# Mutating a nanobody against a Streptomyces transcriptional regulator

A lysine, flanked by an arginine and a glutamate at the end of a helix, marked the site studied on this Streptomyces transcriptional regulator. A second helix and the N-terminal loop lay nearby. All structures and outcomes were computed by comparing predicted interfaces, and none was measured.

Target sequence: MTEHQAVLVEAFLQPTRLKIVALLSGCASAQFRSVRDRLELSDSLLSKHVAGLRKEGLVAVHKSFVGGLPHTWLSLTCTGRTAFAGHVAALQKMAADVVWPEDKPATDSAP

Starting nanobody (VHH): QVQLQESGGGLVQAGGSLRLSCATSTHIFSFYIMAWFRQAPGKEREFVAVLHIRVNVTDYANSVKNRFTISRDNAKNTVYLQMNSLKPEDTAVYYCAASDRGDGPRDPEAYDNWGQGTQVTVSS

Predicted starting complex, target first:
Amino acid sequence: MTEHQAVLVEAFLQPTRLKIVALLSGCASAQFRSVRDRLELSDSLLSKHVAGLRKEGLVAVHKSFVGGLPHTWLSLTCTGRTAFAGHVAALQKMAADVVWPEDKPATDSAP
Amino acid sequence: QVQLQESGGGLVQAGGSLRLSCATSTHIFSFYIMAWFRQAPGKEREFVAVLHIRVNVTDYANSVKNRFTISRDNAKNTVYLQMNSLKPEDTAVYYCAASDRGDGPRDPEAYDNWGQGTQVTVSS
């Protein structure tokens, strides 16, 4: 069983890396070029972020050939999915914990 | 030049508990993963547990889930393996390992730093 805590993940504090991981969390895998095009990145910039995420153990890279042409596939590892869930949970907890005191002594449950 | 030093092994009755320690000679955040492996006589070294240091994620072999817990103390640069409900089949030499990469955490070849091992013997 993979365990996580609701803690922010430093790798995901970089917005481009967070966007990559968020995209990959919604699918089993995605082509490098599809991620590149959707995030409007250059090959070199996407490759750099993917290399960092792979070194962290958060993203896996798989290569295949379709019709004799090479394709690079990106996927979130089990560790990456757990870390992303923890990061999201931490953000949700932070947002929920921000209860601005009004006039009061009583708890206000209104949005 | 990184050194890993295990301690806490020994002889224990089945159903008992032990806590293994692995001290590192460098700051724990130098590594992406730290793990425990074990090797019984005549068997290959097998994965037990891993801690992904930078993302604070743990994973366990199915055979030890809910009985073993990997944890750390950052100030002491030490990783622990709490082993509860020990069985005779847990008898092995336990090795601490560390890597400056986070991919392939269950594969012994992913790790470039190893301790010398500590013997755990569980009597029935």

Numbering is sequential along each chain and follows no antibody scheme. All mutations were in the binder, and each variant was compared with its parent sequence, the best design up to that point.

## 1. Position 55

The variant with V to N at position 55 came out far behind the parent sequence in predicted affinity. Binder V55, in CDR2, had packed against target V9 and L58, whereas the variant could not be docked reliably. A polar amide probably suited this hydrophobic patch poorly.

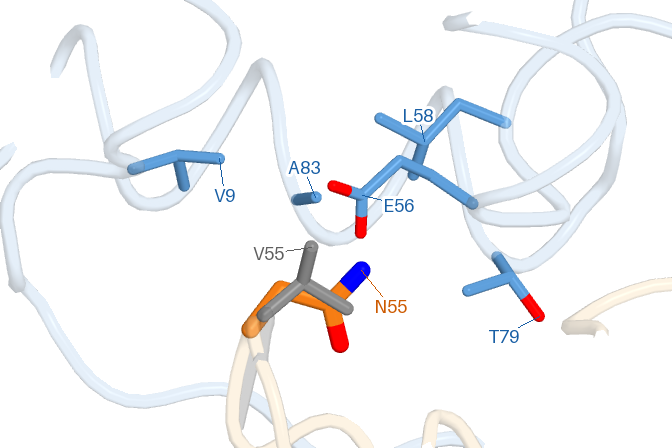
V to N at position 55, overlaid on the parent's pose near target V9 and L58, with the old side chain gray, the new one orange and target residues blue. In every panel, a dashed line is a polar contact in that particular model; a bond that most other predictions lack is treated as absent in the text.

## 2. Positions 57 and 100

Given V to S at position 57 and D to E at position 100, predicted binding dropped sharply. Binder V57 (CDR2) had rested on target T79, T82 and A83, while D100 (CDR3) only grazed target K55. No reliable pose emerged. Losing valine's nonpolar surface was the likelier cause, although neither mutation was isolated.

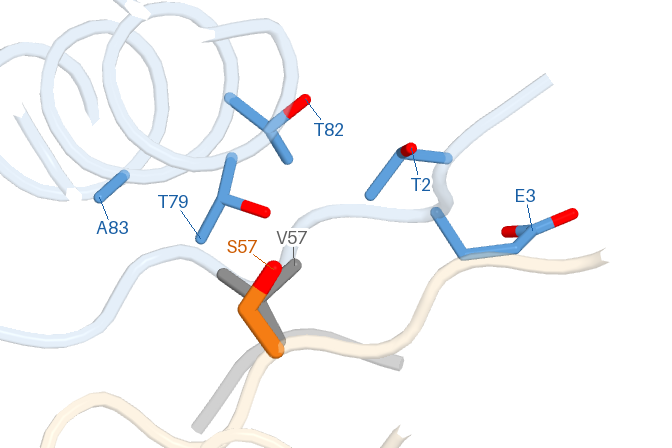
V to S at position 57, beside target T79, T82 and A83.

## 3. Positions 32, 56, 100 and 102

Combining Y to F at position 32, N to Y at 56, D to E at 100 and G to F at 102 was a large predicted step backward. Binder Y32 (CDR1) had lain against target K55 and E56, N56 (CDR2) had hydrogen-bonded to target Q5, and G102 (CDR3) had formed a backbone-to-backbone hydrogen bond with target K55. The new aromatic rings may have crowded the interface, but the uncertain pose left the cause open.

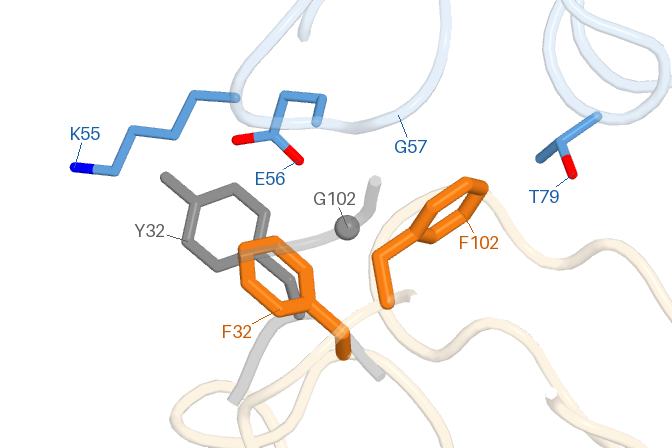
G to F at position 102 and Y to F at 32, near target K55 and E56.

## 4. Positions 32 and 101

Carrying Y to A at position 32 and R to S at 101, the modelled complex appeared more stable than the parent's. Binder A32 only brushed target K55 and E56, and position 101 (CDR3) stayed marginal to K55. Binder R54 (CDR2), however, gained a salt bridge to target E56, perhaps because removing the ring made room. This variant became the parent sequence.

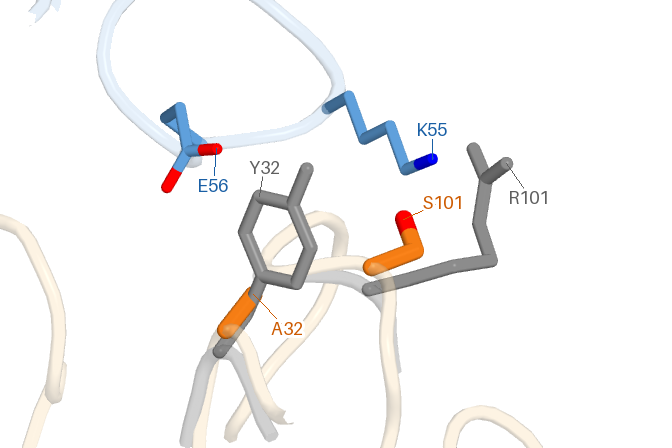
Y to A at position 32 and R to S at 101, near target K55 and E56.

## 5. Positions 54, 101, 102 and 103

The variant with R to P at position 54, S to R at 101, G to R at 102 and D to E at 103 fell far behind in computed affinity. The parent had salt bridges from binder R54 to target E56 and from binder D103 (CDR3) to target R54. Proline could not supply the first, and replacing G102 may have disturbed its backbone bond. With no dependable pose, these effects were inseparable.

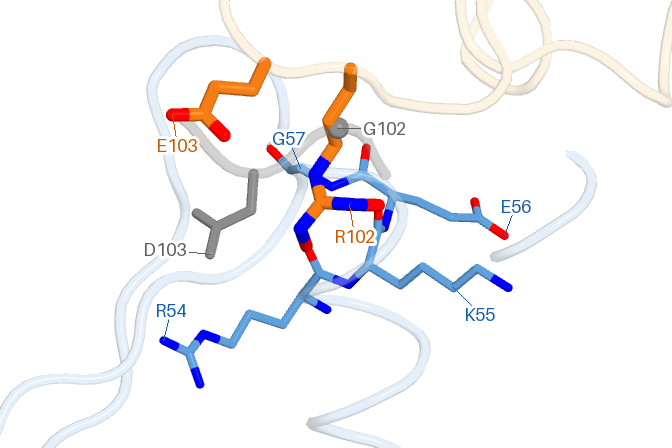
G to R at position 102 and D to E at 103, near target R54 and K55.

## 6. Position 101

Given S to R at position 101 alone, predicted binding stayed level. The arginine packed against target K55 but approached the like charge of target R54, effects that may have cancelled. Because this reversion cost nothing evident, alanine at binder position 32 probably explained the gain in variant 4. The parent sequence was retained.

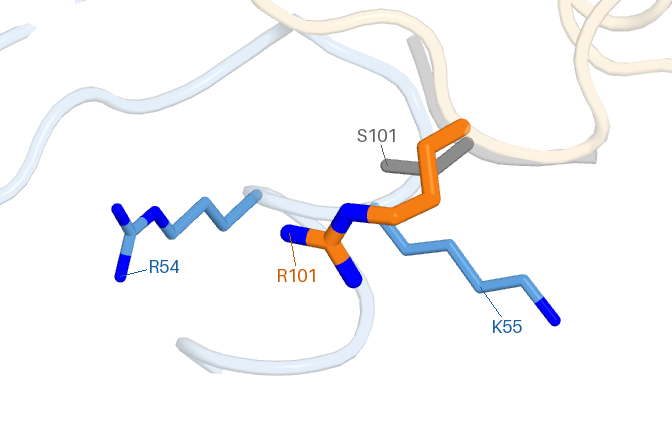
S to R at position 101, beside target R54 and K55.

## 7. Positions 57, 58, 101 and 102

Together, V to I at position 57, T to S at 58, S to W at 101 and G to L at 102 were a major predicted setback. Binder V57 had fitted against target T2, T79, T82 and A83, T58 had skimmed target T2, and G102 had bonded to the target K55 backbone. Added bulk could explain the lack of a credible pose, though no single mutation could be blamed.

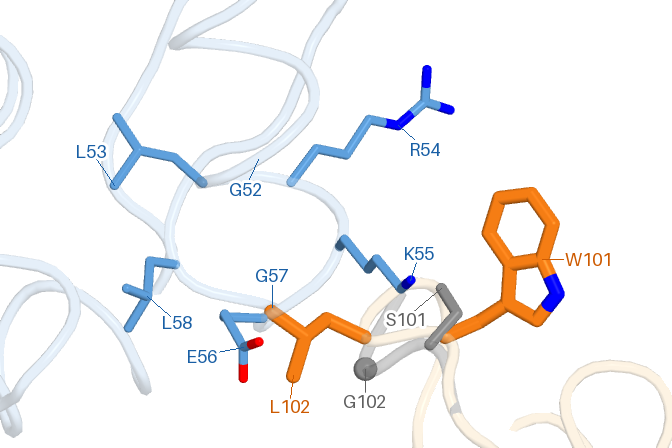
S to W at position 101 and G to L at 102, overlaid on the parent's pose near target R54 and K55.

## 8. Positions 55 and 59

With V to T at position 55 and D to L at 59, the modelled complex appeared much less stable, and its arrangement was uncertain. Binder D59 (CDR2) had packed against target T2. Threonine resembles valine in shape but would bring a hydroxyl to target V9 and L58. The result echoed variant 1, although the leucine may have contributed.

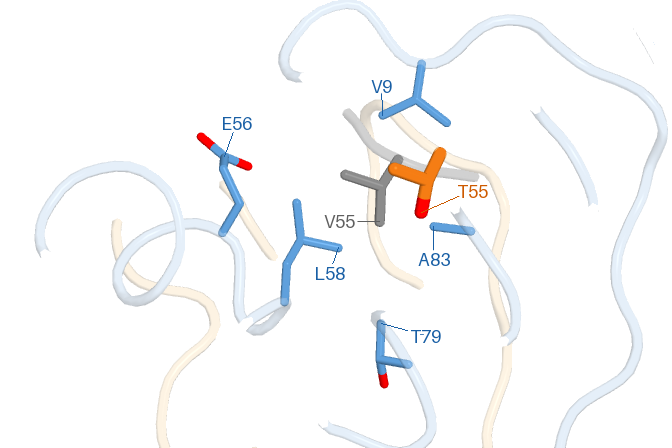
V to T at position 55, overlaid on the parent's pose near target V9 and L58.

## 9. Positions 52 and 102

The variant with H to Y at position 52 and G to D at 102 came out well behind in predicted affinity. Binder H52 (CDR2) had both packed against and hydrogen-bonded to target T79, a fit that the longer tyrosine might not reproduce. No trustworthy pose was found, and either mutation could have been responsible.

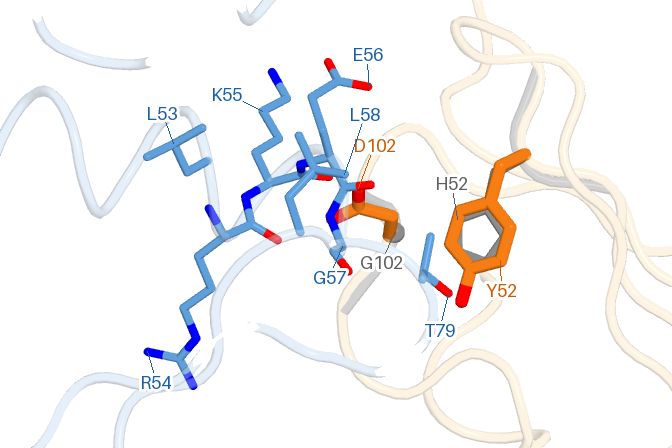
G to D at position 102 and H to Y at 52, overlaid on the parent's pose near target K55 and T79.

## 10. Position 102

Given only G to D at position 102, predicted binding dropped steeply, again without a reliable pose. This mutation was thus sufficient to account for variant 9. Phenylalanine, arginine and leucine here had also accompanied large losses, suggesting that the backbone bond to target K55 depended on glycine's small size or conformational freedom.

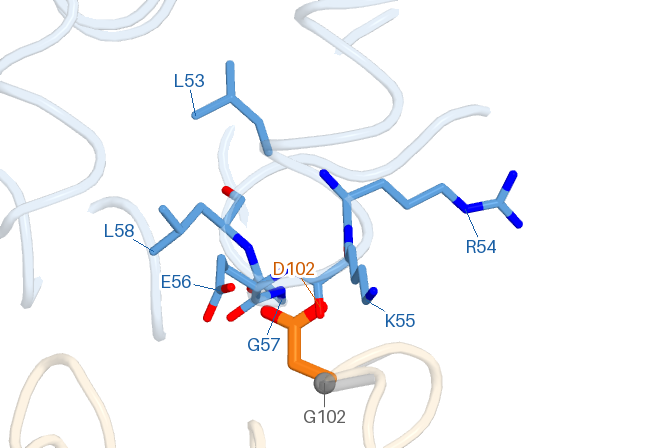
G to D at position 102, overlaid on the parent's pose near target K55, E56 and G57.

## 11. Position 56

In terms of predicted binding, N to H at position 56 was an improvement. The binder exchanged a hydrogen bond to target Q5 for packing against target V7. The ring's contact with a nonpolar side chain may have outweighed a bond that water could readily replace. This variant became the parent sequence.

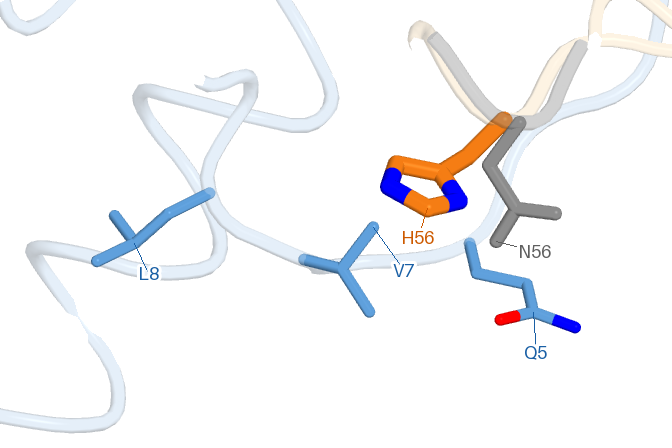
N to H at position 56, near target Q5 and V7.

## 12. Position 107

Carrying D to E at position 107, the modelled complex appeared as stable as the parent's. Neither acid at this CDR3 position made lasting contact with the target, consistent with the neutral result. The mutation was not kept.

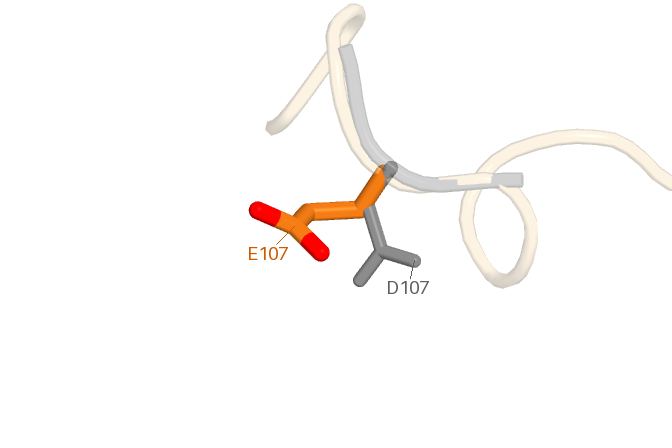
D to E at position 107, with no target residue close enough to draw.

## 13. Position 58

The variant with T to V at position 58 came out even in computed affinity. In this parent, binder T58 (CDR2) shared a backbone hydrogen bond with target E3. Valine preserved it and added some packing on E3, so the hydroxyl seemed dispensable. The parent sequence was unchanged.

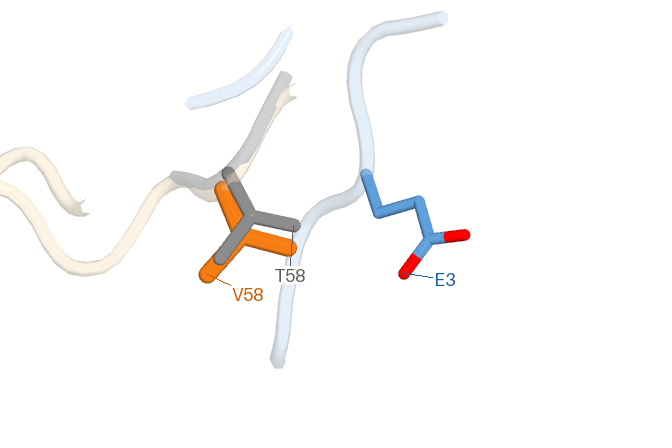
T to V at position 58, beside target E3.

## 14. Positions 29 and 101

Given F to R at position 29 and S to R at 101, predicted binding rose. Binder R101 again lay against target K55 and near target R54, while position 29 (CDR1) had no persistent target contact before or after. Since R101 alone had been neutral in an earlier parent, R29 or the pairing may have helped, but the contacts did not show how. Both were carried forward.

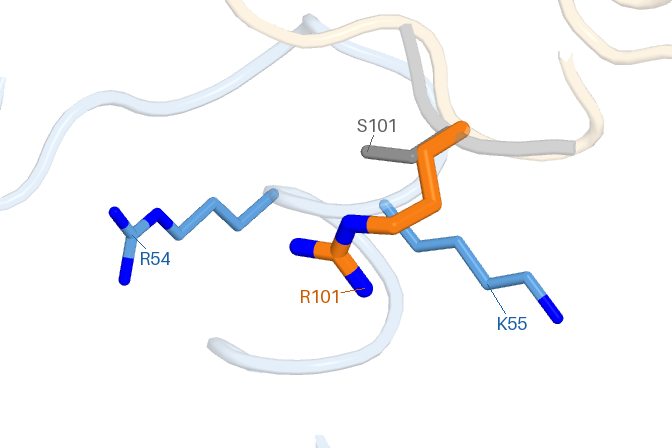
S to R at position 101, next to target R54 and K55.

## 15. Positions 56, 100, 101 and 104

Combining H to G at position 56, D to K at 100, R to E at 101 and G to F at 104 was a large step backward in predicted binding. Binder G56 lost the packing on target V7. Neighboring contacts also vanished: binder V55 with target V9, V57 with target T2, and T58 with the target E3 backbone. Binder E101 still met target K55, whereas K100 and F104 made no stable contact. CDR2 apparently loosened from the target's N-terminal loop, possibly through loss of the histidine.

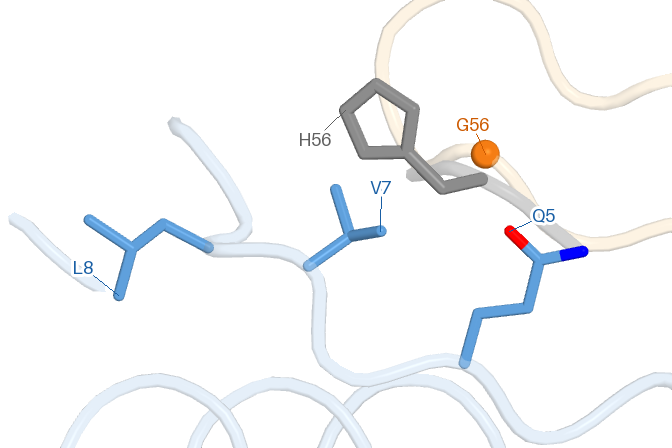
H to G at position 56, near target Q5, V7 and L8.

## 16. Positions 28, 103, 104 and 109

Carrying I to T at position 28, D to E at 103, G to K at 104 and E to D at 109, the modelled complex appeared more stable. In this parent, binder D103 only grazed target R54, K55 and G57. The longer E103 packed against target R54 and formed a salt bridge with it. The other mutated positions stayed clear of the target, and framework K65 lost its contact with target M1. The bridge was a plausible but unisolated cause, and all four mutations were kept.

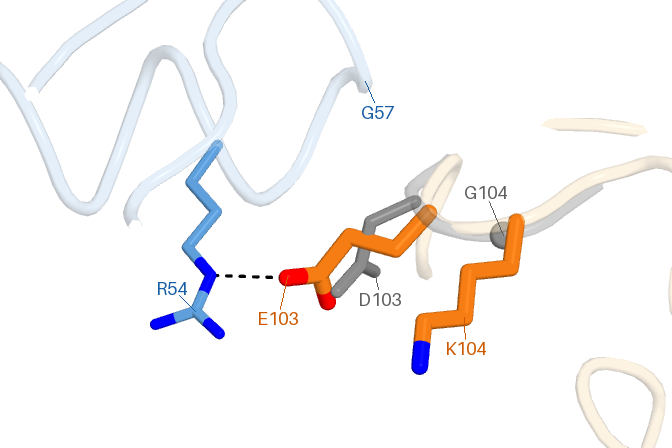
D to E at position 103 and G to K at 104, near target R54 and G57.

## Final design and preferences of the target

Variant 16 was the best overall, with a confidently modelled interface and predicted binding far better than that of the starting nanobody.

Final sequence: QVQLQESGGGLVQAGGSLRLSCATSTHTRSFAIMAWFRQAPGKEREFVAVLHIRVHVTDYANSVKNRFTISRDNAKNTVYLQMNSLKPEDTAVYYCAASDRGEKPRDPDAYDNWGQGTQVTVSS

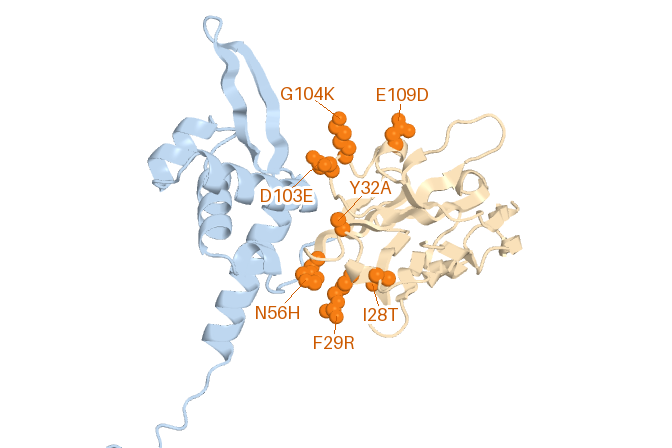
The final complex, with the target pale blue, the binder pale orange and side chains differing from the start as orange spheres.

The predictions favored a compact, largely nonpolar CDR2 surface: binder V55 against target V9 and L58, V57 against target T79, T82 and A83, and H56 against target V7, with H52 hydrogen-bonded to target T79. At the charged helix end, they favored glycine at binder position 102 for the backbone bond to target K55, and opposite charges on either side, with binder R54 meeting target E56 and binder E103 meeting target R54. Alanine was preferred to tyrosine at binder position 32, while conservative changes at 58 and 107, and either serine or arginine at 101, were tolerated.

The predictions argued most clearly against a polar residue at binder position 55 and against replacing G102. Serine or isoleucine at 57, proline at 54 and glycine at 56 also looked unfavorable, although each was tested only alongside other mutations.